# Designing a minibinder for a NinB family protein

The target is a NinB family protein.

Target sequence: MAERITLSMREPVQAHKALMHAWTHAKAWLMAGHRLVLEVRPETRRDGHNRHFHSLIGQISRQLGGQLADAEDAKRILISAFKIDTRNDPDLAEDWAKFGEVRMGHGLRGEVVLMGVQSRDFTIKLARAFIEWLYAFGVEQGVQFKAWEGDQ

Starting binder sequence: RRGSDFLIRFLFRRLEERLKDGNKEKREKLREFRKDFEDGSDSESARQFRKELRSLIEDFKDEAGDFPDDDPAYYRALRKFLQRVEDLIFLFIR

In silico complex, binder last:
Amino acid sequence: MAERITLSMREPVQAHKALMHAWTHAKAWLMAGHRLVLEVRPETRRDGHNRHFHSLIGQISRQLGGQLADAEDAKRILISAFKIDTRNDPDLAEDWAKFGEVRMGHGLRGEVVLMGVQSRDFTIKLARAFIEWLYAFGVEQGVQFKAWEGDQ
Amino acid sequence: RRGSDFLIRFLFRRLEERLKDGNKEKREKLREFRKDFEDGSDSESARQFRKELRSLIEDFKDEAGDFPDDDPAYYRALRKFLQRVEDLIFLFIR
């Protein structure tokens, strides 16, 4: 499956709206012949970290522009920079070792597939380090970050 | 105390990248200063910087409190700390 829809459900009114939005996407995939799985589960620290660093990446992307103007490009560029900066850090070496090298391979039909670990699969330790790295990068670059969502 | 050392090292590295194309003199000062800091230099400048940095680290610990997870207060304190460290570095390489 090339892409996954993930929705945060925090309170009943918001959650109902999120589910209605998700249904429009799910309906299209079902009509195209796909089979889907819906999972409803408690939010984890990993989910919270993912929302946090995606928010930071978005703020960096909007404020710095240039090579970072597209949020998905910014995400890839910033993850690569983070990995380069930290791959030999003794505090993070074990966590990086769990991912191995990001590789491209071929599927059973010869299609190119990405065979590696995505940022959403970071260990708790790497995700926290990435969030802190993003704050340091942004402060150094003059990004004005909004208060983190949990303040409000 | 992984967090403080980790972030300070990255801040130095990021600042060196920012200066590489524009201000050769200031970039050289920053490189020299980072080396002095990492090597534990006895120079008065390095000693004063470490003294001021220790004060900023203590302020960060006080402002961050004992927030063991992703509390907003921790990240407010973190942003202030990072800005204060950057300002301190530029003060010492001015």

All structures and binding effects here are predictions, so experiments might show something different.

## Binder helices 1 and 4

The predicted verdict on R14E/Y74P is greatly reduced binding. In the parent sequence, meaning the best design so far, R14 forms a salt bridge with target D85 and rests against F137 and E140, while Y74 hydrogen-bonds to target E132. The candidate has no reliable placement on the target. Glutamate would face acidic neighbors, and proline removes a hydroxyl and may distort helix 4, so either could be responsible.

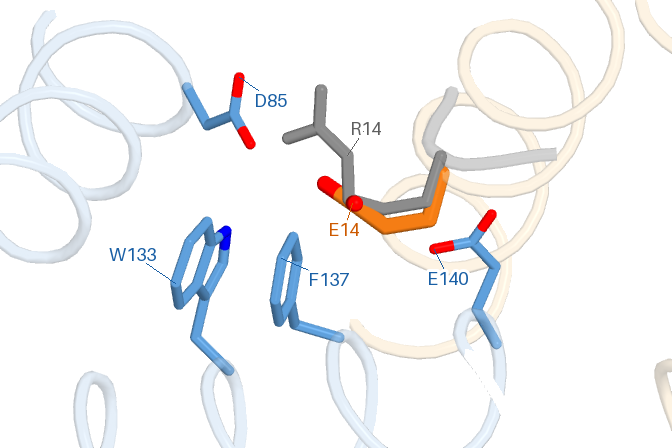
R14E, laid onto the parent's pose, near target D85, W133, F137 and E140, with the old side chain gray, the new one orange and target residues blue. Each close-up shows one of several predicted models, with close polar atoms joined by dashes; a bond that most other predictions lack is treated as absent in the text.

With A73I/L78M, the modelled complex is much looser than with the parent sequence. Binder A73 has no stable contact, whereas L78 lies against target E132 and Y135. No convincing bound arrangement emerges. Flexible methionine may fill the leucine's space less well, though an effect of isoleucine on the binder's helix cannot be excluded.

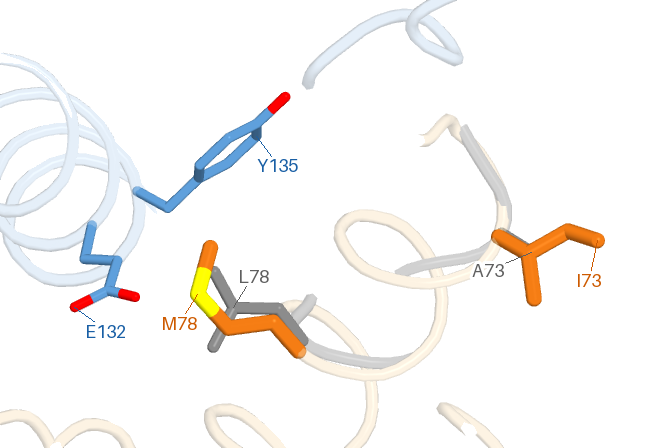
L78M and A73I, with target E132 and Y135.

Per the model, R2Y/L7K probably lowers affinity sharply. Binder R2 only grazes target D91, and L7 packs against target E132. Lysine might seem a natural partner for that glutamate, yet the candidate cannot be docked with confidence. Position 7 may need nonpolar packing more than an opposite charge, although the tyrosine could also contribute.

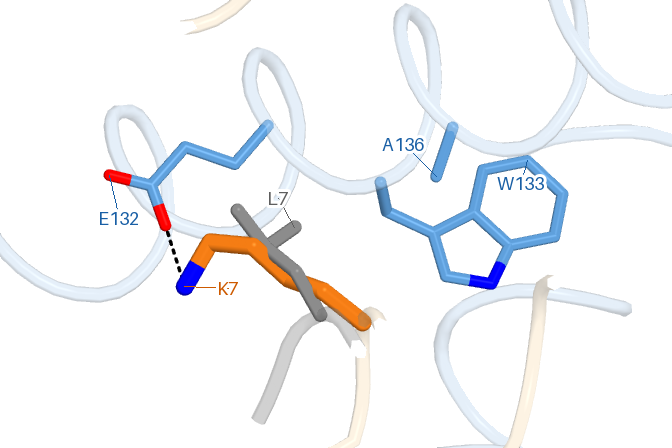
L7K, with target E132, W133 and A136.

For F6P/P72S, the computed verdict is far weaker binding. The parent's F6 covers target T86 and L92, and its P72 touches target D151. The candidate's position on the target is uncertain. Proline removes an aromatic surface and a backbone hydrogen-bond donor from helix 1, while serine may loosen the start of helix 4.

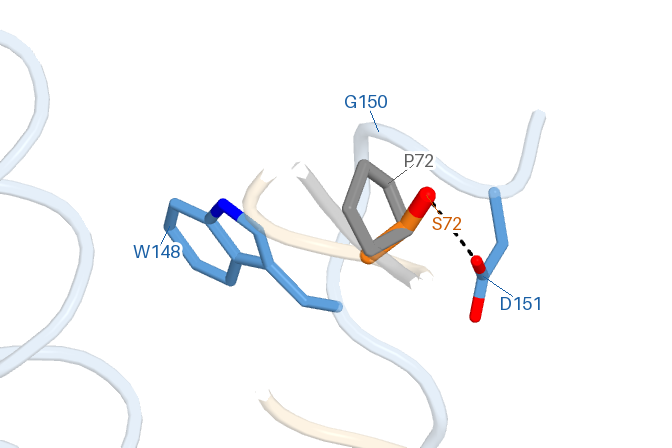
P72S, with target W148, G150 and D151.

## Helix 3 and the neighboring binding face

The complex bearing D62K/G65K is predicted to be far tighter than the parent's. Neither helix 3 position contacts the target consistently, before or after. Elsewhere, binder R2 gains a salt bridge with target D91, and R13 loses its hydrogen bond to the backbone of target D85. These changes do not readily explain so large a gain. Added positive charge may suit the acidic target surface, or replacing glycine may steady the helix. Both mutations enter the parent sequence.

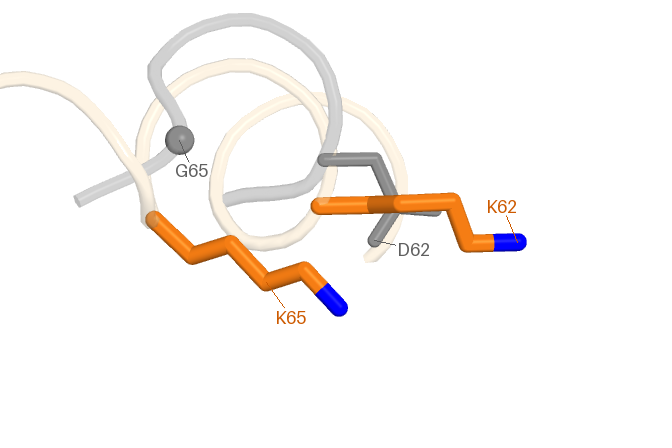
D62K and G65K, with no target residue near enough to draw.

According to the model, R14H/L82I cuts affinity severely. Binder R14 now pairs with target E140, and L82 sits against target Y135, A136 and V139. The candidate finds no dependable binding mode. Histidine is shorter than arginine and mostly neutral, so, like glutamate earlier, it would be a poor partner for an acid. Isoleucine branches close to the backbone and may also fit worse than leucine.

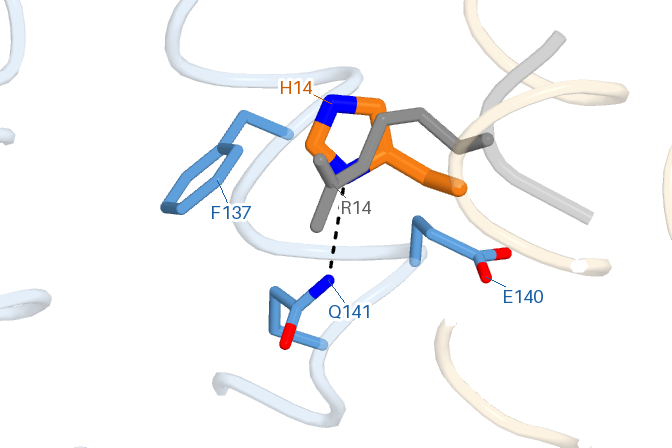
R14H, with target F137, E140 and Q141.

## The aromatic side chains of helix 1

The modelled verdict on F6W/A73R is improved binding. Binder F6 touches target T86 and W133 at this stage, and tryptophan keeps both while extending to A129. Position 73 still has no lasting contact, and binder D70 newly meets target H49. The broader ring is a plausible source of the gain, though the arginine may help indirectly. Both mutations are carried forward.

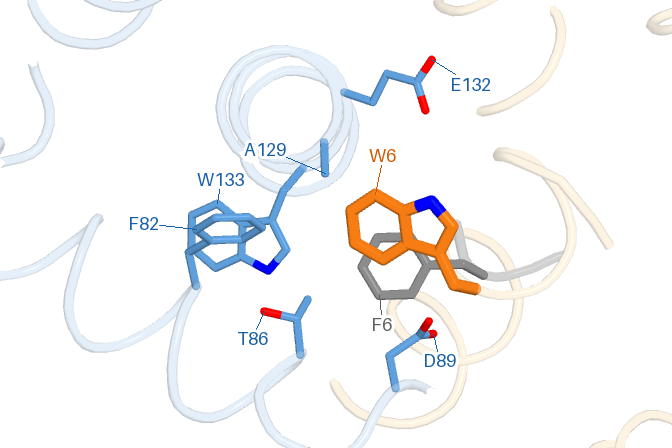
F6W, with target F82, T86, D89, A129, E132 and W133.

With F10Y/P72H, the predicted complex is much looser. Binder F10 nestles among target D85, W133, A136 and F137, and tyrosine loses F137. Histidine keeps the proline's contact with target W148 but not with G150. Despite some gains elsewhere, binder L11 and R18 lose their contacts with target E140. A hydroxyl may be hard to accommodate in the largely nonpolar site around F10, but the histidine could share the blame.

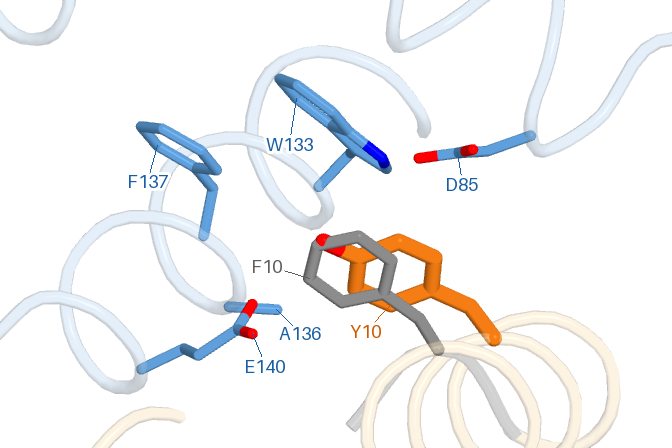
F10Y, with target D85, W133, A136, F137 and E140.

## Helix 4 and the loop before it

Per the model, D70N/L78A probably causes a large drop in affinity. Binder D70 touches target H49 and hydrogen-bonds to H52 and W148. Asparagine retains H49 and H52 and bonds to the backbone of target G48, but gives up W148. Alanine no longer reaches target E132 or Y135, and the binder shifts, with F10 leaving target F137. Both the missing charge and the gap left by leucine could weaken the fit.

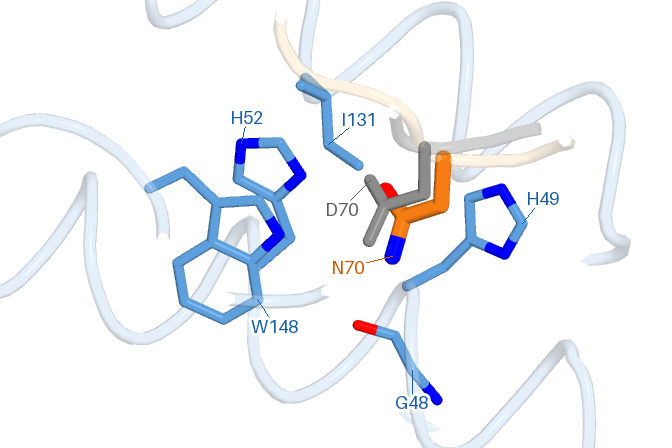
D70N, with target G48, H49, H52, I131 and W148.

The computed verdict on R79D/E86I is stronger binding. Binder R79 packs against target Y135 and F145 and hydrogen-bonds to the F145 backbone, while aspartate keeps only Y135. Binder E86 merely brushes target V139 and E140, whereas isoleucine settles against E140. Binder R2 also gains a salt bridge with target D89 and packing with L92 and A129. Removing an acid beside E140 may outweigh the losses at position 79, though the mutations are not tested separately. Both join the parent sequence.

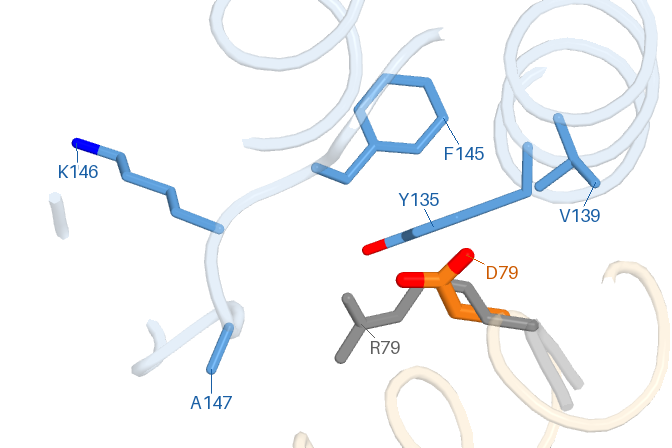
R79D, with target Y135, V139, F145, K146 and A147.

## Charged contacts around the rim

The complex carrying R2Q/D69G is expected to be far looser than the parent's. Binder R2 forms salt bridges with target D89 and D91, and binder D69 does so with target R45 and R128. Glutamine only skims D91, losing the packing with L92 and A129 too, and glycine hardly reaches R128. The loss of charge pairing in both places probably accounts for the decline.

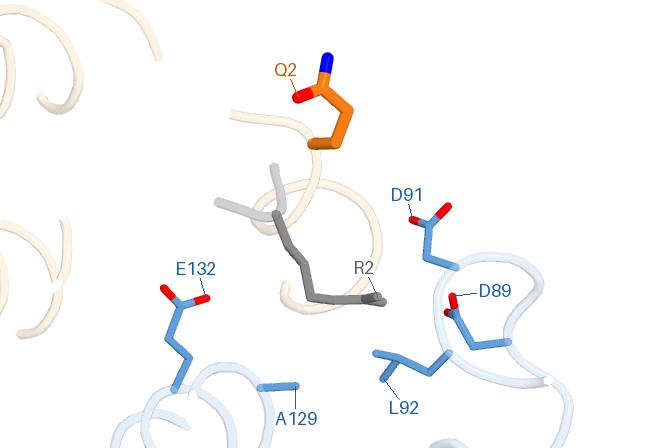
R2Q, with target D89, D91, L92, A129 and E132.

By the model's estimate, R18D/L82H lowers affinity greatly. Binder R18 holds target E140 through a salt bridge and a hydrogen bond to its backbone, and L82 covers target Y135, A136 and V139. No trustworthy complex is obtained. Aspartate would tend to repel E140, and histidine brings a polar ring to a nonpolar patch.

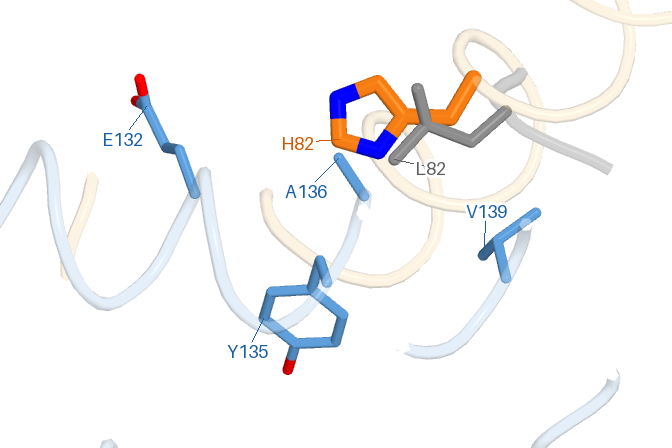
L82H, with target E132, Y135, A136 and V139.

For L7F/D70W, the predicted verdict is much weaker binding. Phenylalanine keeps the leucine's contact with target E132 and adds A136. Binder D70, however, now pairs with target R45 and R128 and hydrogen-bonds to H49, and tryptophan retains only a glancing contact with R45. Binder R2 also loses target D91, L92 and A129. Losing the carboxylate beside this basic patch is a likely cause.

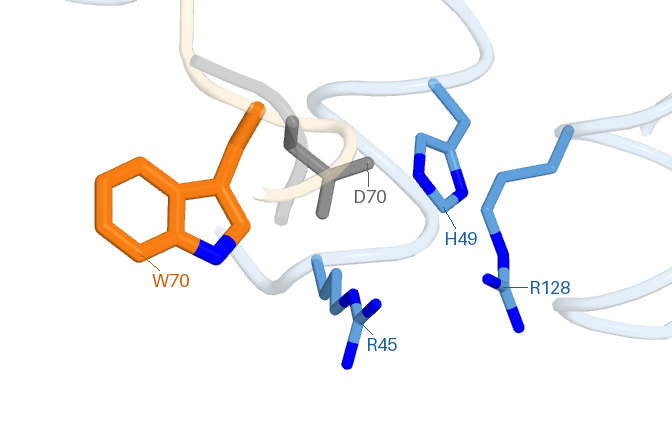
D70W, with target R45, H49 and R128.

## The surface around target Y135

The modelled complex with D79E/L82F is far looser than the parent's. Glutamate extends the aspartate's contact with target Y135 to V139 and F145, and phenylalanine touches the same target residues as L82. Farther away, binder R2 loses target L92 and A129, and D70 loses its hydrogen bond to target H49. The local contacts do not explain the drop, though the bulkier pair may alter how the binder sits.

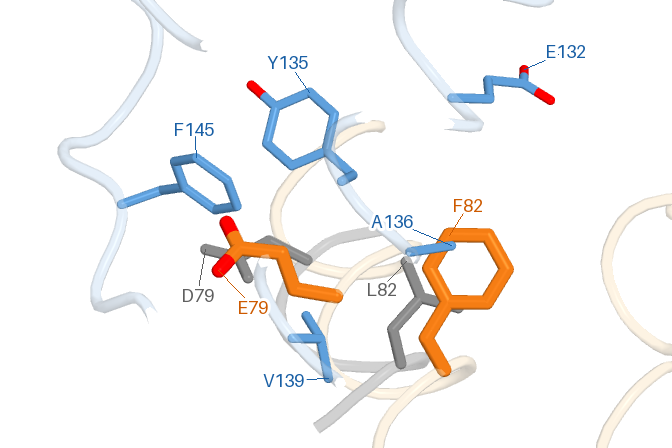
L82F and D79E, with target E132, Y135, A136, V139 and F145.

Per the model, W6F/Y75P probably reduces affinity by a wide margin. Binder W6 lies against target A129 and W133, and Y75 against target H52, I131 and Y135. The candidate has no well-defined bound position. Because earlier designs dock with F6, proline is the stronger suspect: it removes a large ring and may disrupt helix 4.

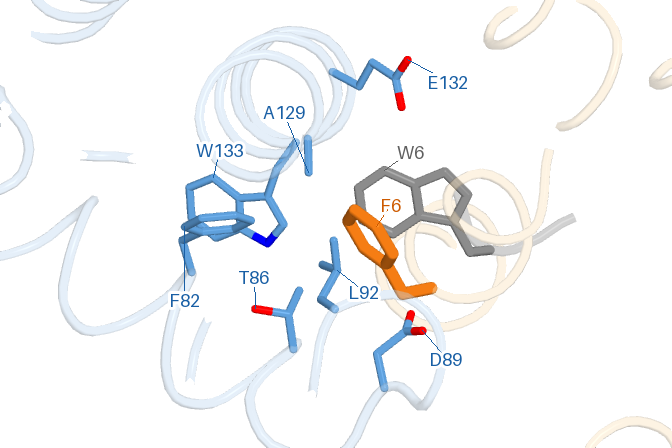
W6F, with target F82, T86, D89, L92, A129, E132 and W133.

## The acidic loop and the interface leucines

The computed verdict on D69E/D70Y is greatly reduced binding. Both binder aspartates pair with target R45 and R128 in the parent sequence. Glutamate keeps only R128, and tyrosine makes no stable contact, so the hydrogen bond to target H49 also goes. Binder R2 loses its salt bridges as well. Together with the asparagine and tryptophan candidates, this suggests that position 70 needs a small acidic side chain.

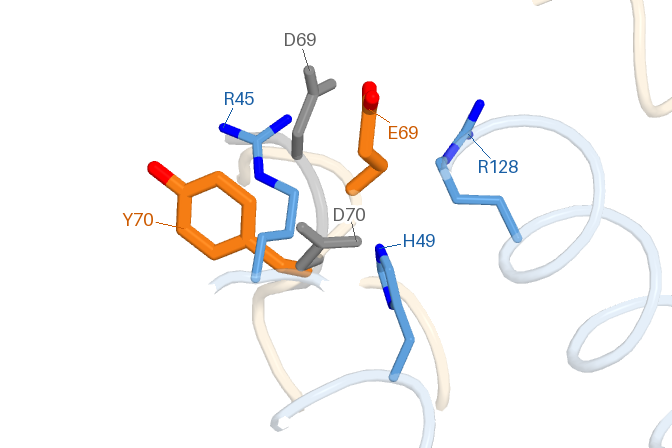
D69E and D70Y, with target R45, H49 and R128.

With L15F/L78F, the complex is predicted to be looser than the parent's. The phenylalanines keep the leucines' partners, target E140 for position 15 and target E132 and Y135 for position 78. Binder I86 gains target V139, but R2 loses target D89, L92 and A129. The rings reach no new residues and may disturb the fit elsewhere, although the contacts leave the cause unclear.

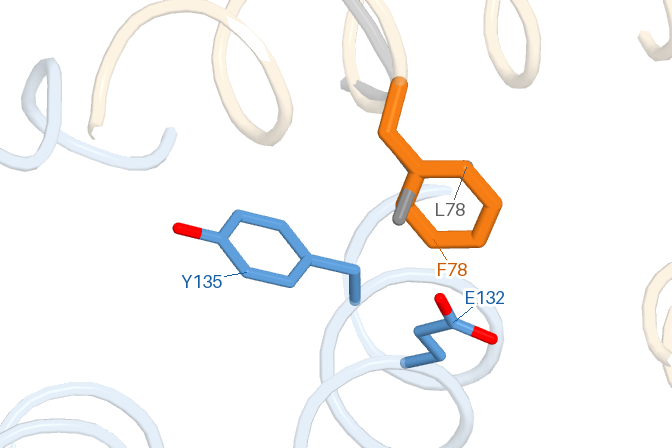
L78F, with target E132 and Y135.

## The complete interface

The best design carries F6W/D62K/G65K/A73R/R79D/E86I. It is predicted to bind far better than the starting binder, with a confidently modelled interface.

Final binder sequence: RRGSDWLIRFLFRRLEERLKDGNKEKREKLREFRKDFEDGSDSESARQFRKELRSLIEDFKKEAKDFPDDDPRYYRALDKFLQRVIDLIFLFIR

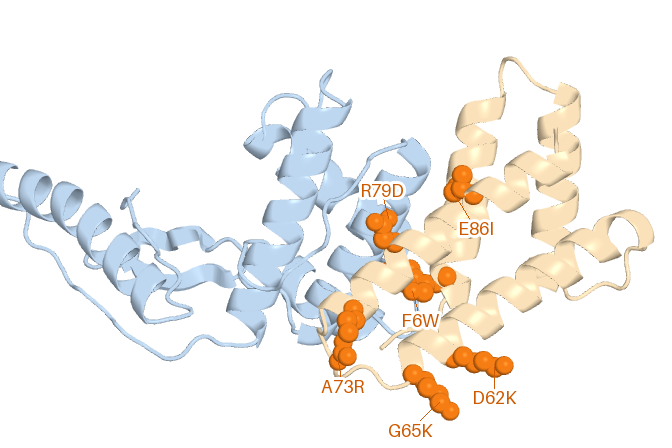
The final complex, with the target pale blue, the binder pale orange and side chains that differ from the start as orange spheres.

## What the predictions favor

Mutations are tested in pairs, so preferences at single positions are inferences. The predictions favor nonpolar packing along the target helix spanning A129 to E140. On binder helix 1, that means a broad aromatic at position 6 against target A129 and W133, leucine at 7, and phenylalanine at 10 against target W133, A136 and F137. On helix 4, it means Y75, L78 and L82 around target Y135, and a nonpolar side chain at 86 beside target E140.

Around this core, the predictions favor complementary charges. Binder R2 meets target D89 and D91, R13 meets target D85, and R14 and R18 meet target E140. Binder D69 and D70 face target R45 and R128. The lysines at 62 and 65 also appear helpful as a pair, without direct contact.

The predictions disfavor removing or reversing the paired charges, introducing proline into the binding helices, and replacing L78 or L82, even with similar side chains. Extra bulk accompanies a predicted gain at position 6, but not at 7, 15, 78 or 82, so touching more of the target is not enough on its own.